# Tuning a helical minibinder against acylphosphatase

The target is an acylphosphatase from Alphaproteobacteria.

Target sequence: MKRVRAIIEGRVQGVWFRGWTVDEASKRGLDGWVRNRRDGSVEAVFAGDDGAVDEMLRACWQGPPAAQVSNVRAESVSEPVSAGFDQAPTA

Starting binder: SEEARREARRLLRRQRRYLRRANRSLRRKRRQGLEESEEYREEREELLDDISDFLDGGGLAYVLSLVEGADPELAREIREFAREARRIRRELQ

Folding the sequences together gives this model.
């Protein structure tokens, strides 16, 4: 089990990244959330099986079809997350 | 494929639930006279962004591409939802 915070950079807002992320993370059984950041990045927390988290991070490098991802940064975090995966408000 | 259709149904269900829940929250706040509150304005902006992501940012095209030609009833449901999303966007703008 692990929990990571990801910052996804590039042309990643306005391309349905959040909706895509909710579906992809839910399919992998991950808990957490995804949101837009006011600096133009997308931020997410993924919590669950180690392999599933790693697969999700790899998927974020691709993103939805309209996205152009230039970087994905991830770090381990300890903040609790609720069960399920949803969108969170822009920060 | 069958997997693609399942994905499209999941995506539609989630997007529809989110939009309707958010719109109900905004309607409630309008009935309470809260249109000028920071909370209302932030929620409105958030929903408009999400609708635009779906309608203009590739979400609709992606979901339709999963089923178009193979499941005309599901494609119709997706297009009906897009019309609902457009109506809500017009109301909020």
């Amino acid at each position: 089990m692990k929990r990571v915070r990801a910052i996804i950079e590039g042309r990643v807002q306005g391309v349905w990244f959040r909706g895509w992320t909710v579906d992809e993370a839910s399919k992998r059984g991950l808990d957490g959330w995804v949101r837009n950041r006011r600096d133009g990045s997308v931020e997410a927390v993924f919590a669950g099986d180690d392999g599933a988290v790693d697969e999700m991070l790899r998927a974020c490098w691709q993103g939805p079809p309209a996205a152009q991802v230039s970087n994905v940064r991830a770090e381990s975090v300890s903040e609790p997350v609720s069960a399920g995966f949803d969108q969170a408000p822009t920060a | 494929s069958e997997e693609a259709r399942r994905e499209a149904r999941r995506l539609l269900r989630r997007q529809r639930r989110y939009l309707r829940r958010a719109n109900r929250s905004l309607r409630r706040k309008r009935r309470q006279g809260l249109e000028e509150s920071e909370e209302y304005r932030e929620e409105r902006e958030e929903l408009l962004d999400d609708i635009s992501d779906f309608l203009d940012g590739g979400g609709l095209a992606y979901v339709l591409s999963l089923v178009e030609g193979a499941d005309p009833e599901l494609a119709r449901e997706i297009r009906e939802f897009a019309r609902e999303a457009r109506r809500i966007r017009r109301e909020l703008q």

The binder is a 93-residue helical protein. Its first helix places E7, R10, L11 and R14 along a target helix carrying D23, E24 and K27. From its second helix, E46 and D53 form salt bridges with target R18, and D50 hydrogen-bonds to target Q87. Side chains from all three binder helices surround the target's loop residue W16.

All structures and binding outcomes here are computed predictions, not measurements. Each mutant carries substitutions in the binder and is compared with the template, the best design so far.

## 1. Positions 50 and 53

D to S at position 50, with D to E at position 53, leaves the modeled likelihood of binding about the same. Serine keeps the hydrogen bond to target Q87. The longer glutamate still pairs with target R18 and lies against G14 and W16, adding a hydrogen bond to the G14 backbone. The starting design remains the template.

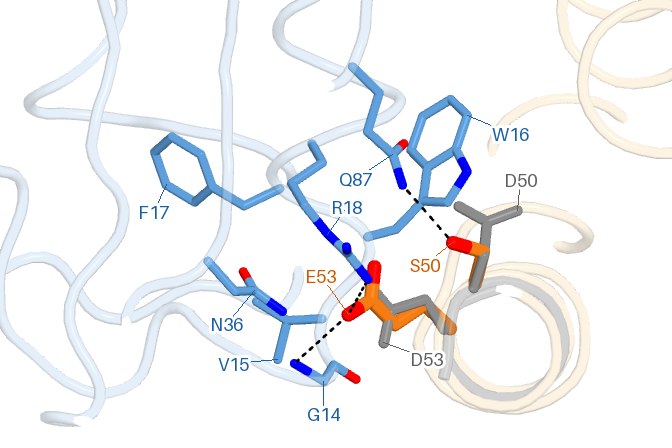
D to S at 50 and D to E at 53 near target G14, W16, R18 and Q87, with old side chains gray, new ones orange and target residues blue. These views use one predicted model apiece and draw its polar contacts as dashes; the discussion ignores those that don't recur across predictions.

## 2. Positions 59 and 62

With G to I at position 59 and Y to I at position 62, the mutant is far less likely to bind, by the model. G59 only grazes target W16, while Y62 rests against W16 and P65. The mutant cannot be placed reliably. Crowding at 59 or loss of the aromatic ring at 62 could be responsible.

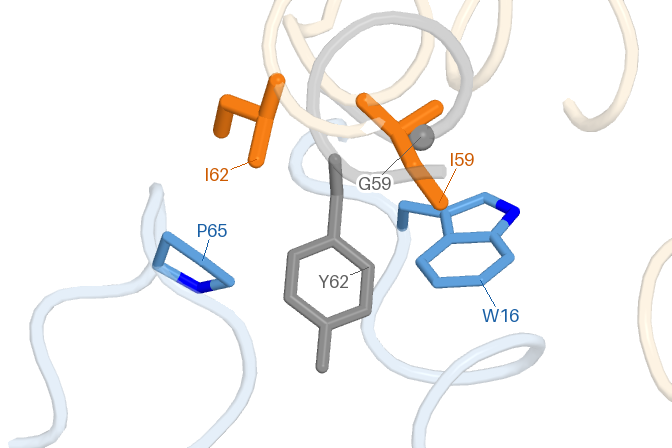
G to I at 59 and Y to I at 62, overlaid on the template's pose beside target W16 and P65.

## 3. Position 14

R to H at position 14 makes little difference to predicted binding. Histidine gives up the salt bridge to target D23 and touches V22 instead. Elsewhere, binder Y18 meets target Q87 and binder R21 pairs with target D86, which may compensate.

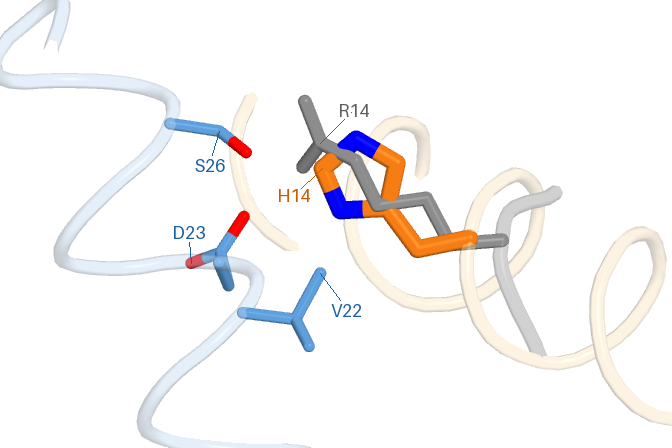
R to H at 14, with target V22, D23 and S26.

## 4. Position 14

The model rates R to M at position 14 far less likely to bind. Methionine trades the salt bridge for contact with target W16, G19, V22 and D23, and binder D49 and D53 gain polar contacts. Histidine loses the same bridge harmlessly, so that loss alone is no explanation. This site may prefer a polar side chain.

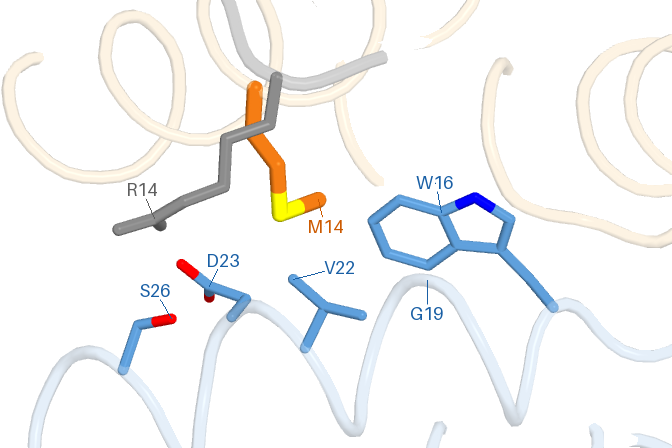
R to M at 14, among target W16, G19, V22 and D23.

## 5. Positions 46 and 54

Combining E to M at position 46 with F to M at position 54 makes binding much less likely in the model. M46 touches target P89 but cannot reproduce glutamate's salt bridge to R18 or its hydrogen bonds to T90. At 54, ring contact with target W16 gives way to a backbone hydrogen bond. The binder also shifts, separating its E7 from target K27. Either substitution could be the cause.

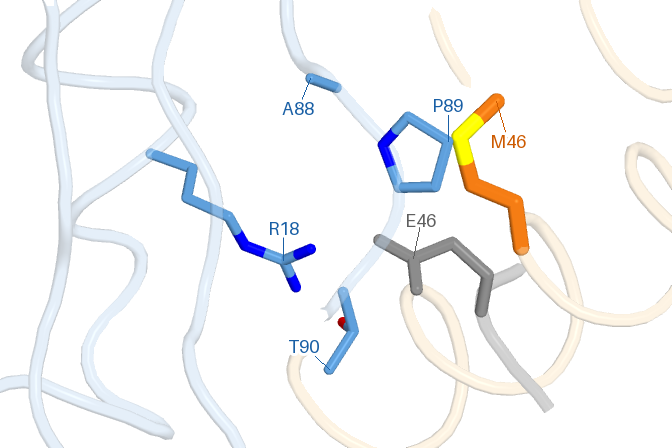
E to M at 46, beside target R18, P89 and T90.

## 6. Positions 7 and 46

E to D at position 7, together with E to G at position 46, is less likely to bind, by the model. The shorter aspartate scarcely reaches target K27, and glycine has no side chain to hold target R18 or T90. Both mutants lacking E46 fare poorly, suggesting that it matters, though neither changes it alone.

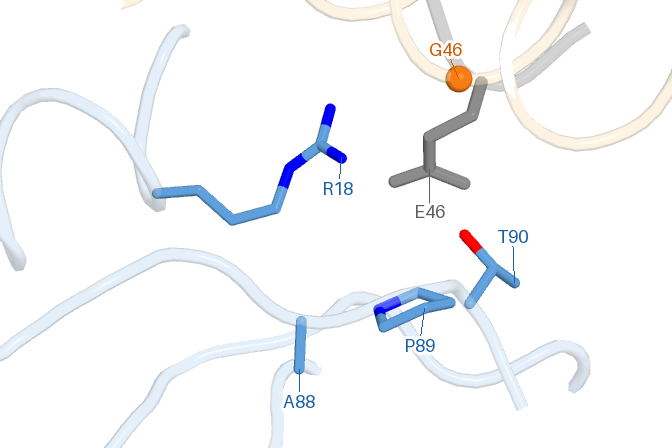
E to G at 46, with target R18, P89 and T90.

## 7. Positions 53 and 64

The predicted chance of binding holds steady with D to E at position 53 and L to E at position 64. Glutamate again preserves aspartate's contacts with target G14, W16 and R18, so either acid seems to fit. Neither residue at 64 engages the target. Binder R10 loses its bridge to target D23 without evident cost.

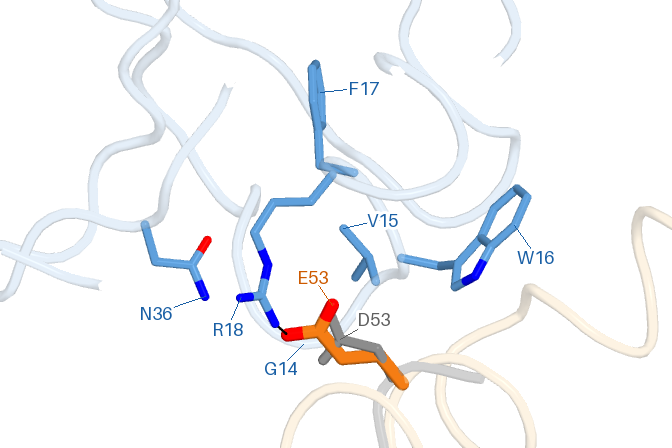
D to E at 53, near target G14, W16 and R18.

## 8. Positions 14 and 53

R to K at position 14 plus D to V at position 53 yields a mutant the model finds far less likely to bind. No dependable pose emerges. Lysine retains the charge that pairs with target D23, whereas valine cannot form a salt bridge with target R18. That makes 53 the likelier culprit on chemical grounds, but the two are not separated.

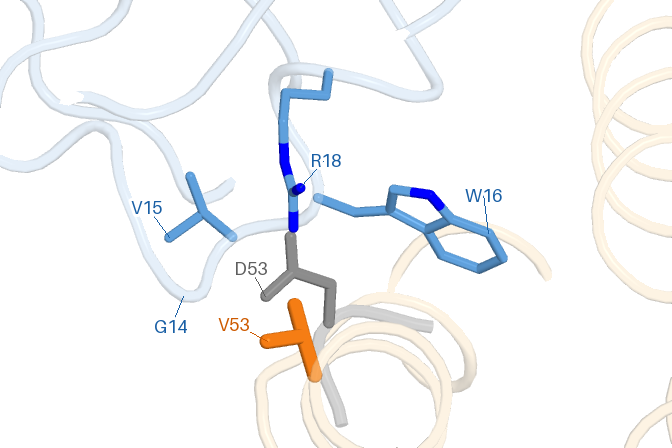
D to V at 53, with target G14, W16 and R18.

## 9. Position 10

After R to H at position 10, binding is about as likely as before, by the model. Arginine pairs with target D23 but also lies against the like-charged K27. Histidine maintains neither contact, so a lost attraction and a relieved repulsion may cancel.

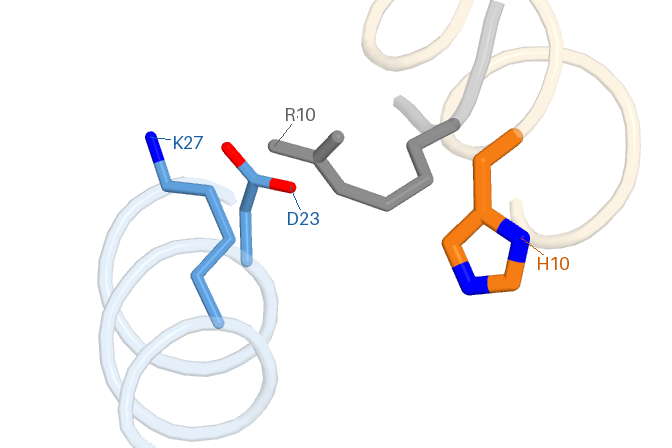
R to H at 10, near target D23 and K27.

## 10. Position 12

L to F at position 12 lowers the modeled likelihood of binding. Neither side chain engages the target. Yet binder F54 loses contact with target W16, and binder R10 with K27, while binder Y18 gains a hydrogen bond to target Q87. The bulkier ring may disturb how the binder's helices sit together.

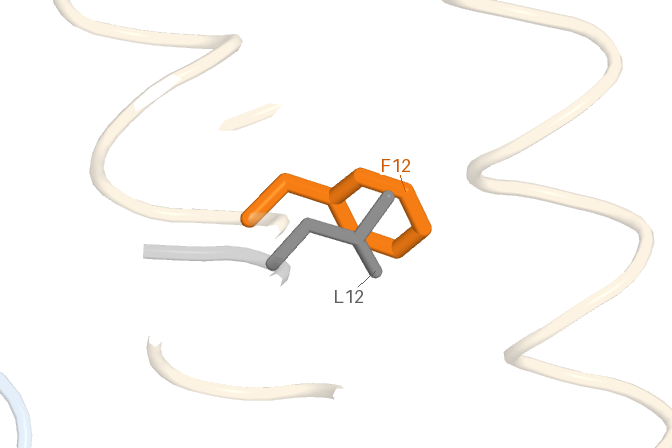
L to F at 12, with no target residue close enough to draw.

## 11. Position 50

D to N at position 50 makes the mutant more likely to bind, by the model. The neutral amide keeps the hydrogen bond to target Q87. Binder R21 and D49 gain salt bridges to target D86 and R18, respectively, while binder E7 loses its bridge to K27. Asparagine may help by shedding charge while keeping aspartate's shape, since the smaller serine, tried alongside E53, brings no gain. This mutant becomes the template.

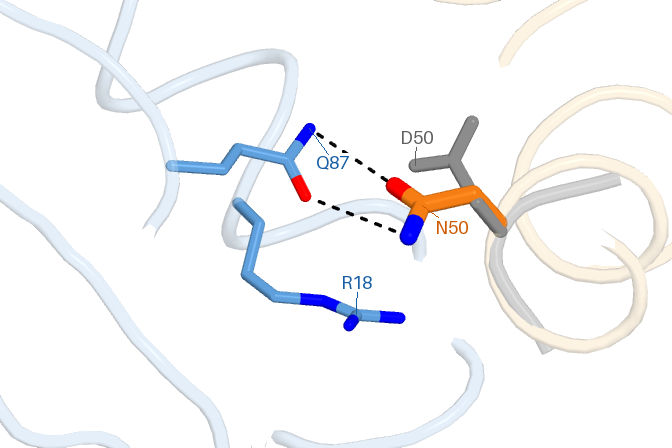
D to N at 50, beside target R18 and Q87.

## 12. Position 6

The model sees R to E at position 6 as neither more nor less likely to bind than the new template. Neither residue makes lasting contact with the target, which probably explains why charge reversal is tolerated.

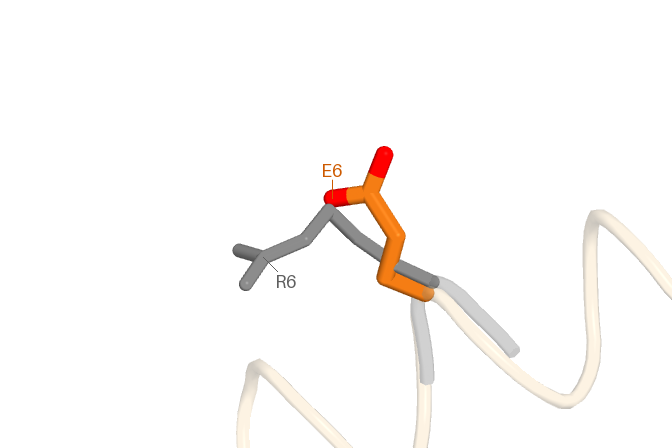
R to E at 6, with no target residue near enough to show.

## 13. Position 70

A to S at position 70 leaves predicted binding essentially unchanged. This loop position lies off the interface with either side chain. Binder E46 loses a contact with target P89, and the template stays as it is.

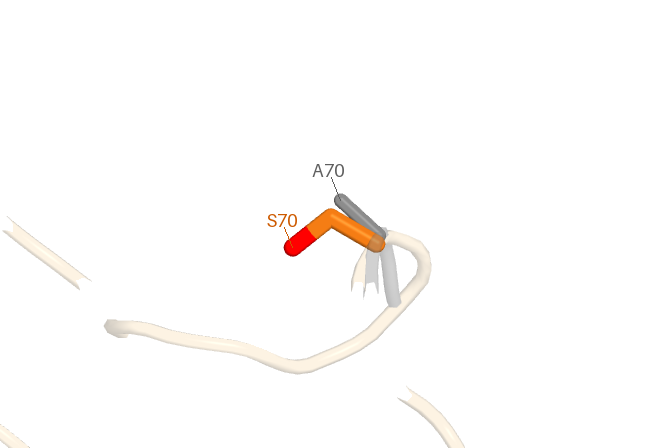
A to S at 70, with no target residue in drawing range.

## 14. Positions 11 and 70

With L to K at position 11 and A to S at position 70, the mutant is more likely to bind, by the model. Lysine's hydrocarbon stem preserves leucine's contact with target W16 and D23, while its charged tip adds salt bridges to D23 and E24. Binder V63 also meets W16. Since S70 alone changes little, lysine probably supplies the gain. Both substitutions join N50 in the template.

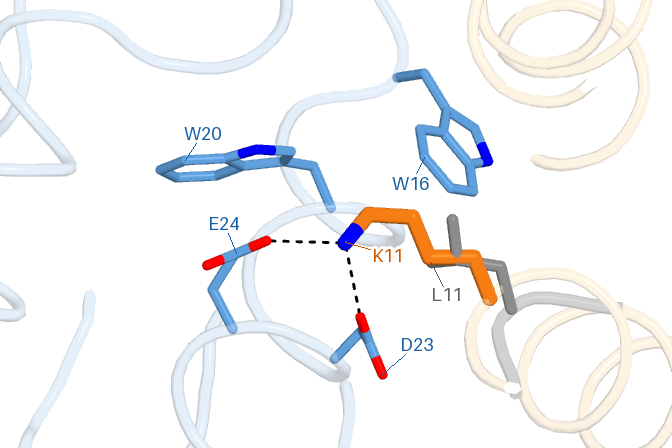
L to K at 11, with target W16, W20, D23 and E24.

## 15. Position 49

D to S at position 49 barely moves the predicted chance of binding. In the current template, aspartate only brushes target R18, and serine hydrogen-bonds to it. With binder E46 and D53 already holding that arginine, another partner may add little.

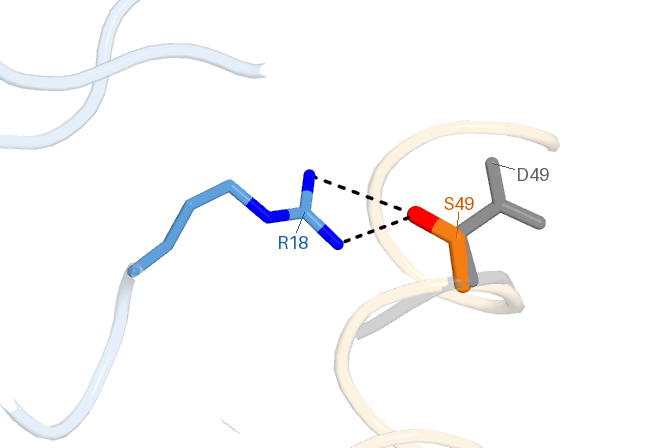
D to S at 49, beside target R18.

## 16. Position 41

For R to Q at position 41, the model finds binding about equally likely. Both side chains stay clear of the target, so no interface contact depends on this charge.

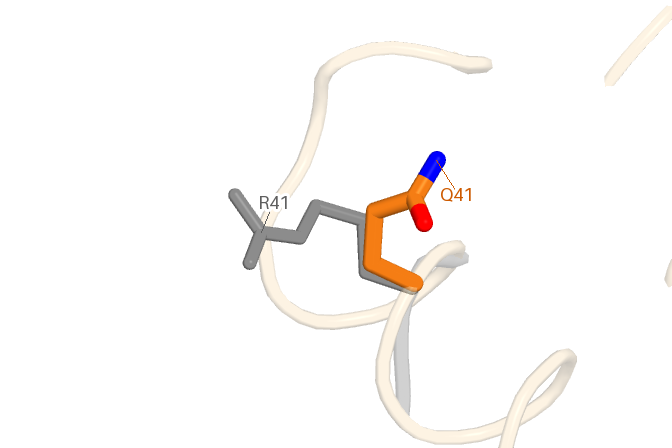
R to Q at 41, with no target residue close enough to draw.

## 17. Position 36

E to R at position 36 produces no clear change in the modeled likelihood of binding. This loop residue does not engage the target with either charge, and the template is kept.

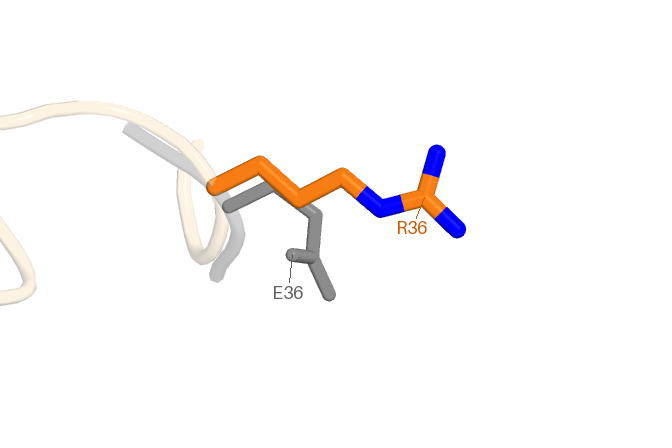
E to R at 36, with no target residue near enough to show.

## The resulting design

The best design is mutant 14, carrying K11, N50 and S70. By the model, it is far more likely to bind than the starting design, and its interface is confidently predicted.

Final binder: SEEARREARRKLRRQRRYLRRANRSLRRKRRQGLEESEEYREEREELLDNISDFLDGGGLAYVLSLVEGSDPELAREIREFAREARRIRRELQ

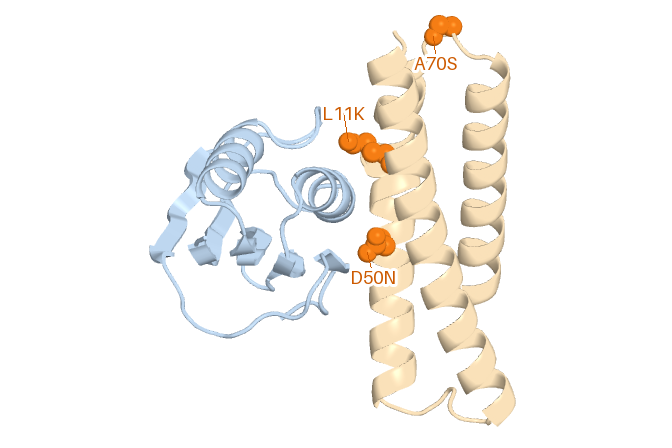
The final complex, with the target pale blue, the binder pale orange and side chains that differ from the start as orange spheres.

## What this target wants

The predictions favor a binder that encloses target W16 and complements the charges around it. Binder K11, Q15, D53, F54 and V63 contact that tryptophan, while Y62 rests on target P65.

Facing target D23 and E24, position 11 does best with lysine, which combines a nonpolar stem with a positive tip. Positions 10 and 14 each accept arginine or histidine. Target R18 appears to want acidic partners: glutamate at 46, which also holds T90, and either acid at 53. Opposite target Q87, the neutral amide of asparagine is favored at 50.

The predictions argue against methionine at 14 and phenylalanine at 12. Paired substitutions also warn, less directly, against removing the acids at 46 and 53, replacing the rings at 54 and 62, or adding bulk at 59. The changes tried off the interface at 6, 36, 41, 64 and 70 appear neutral.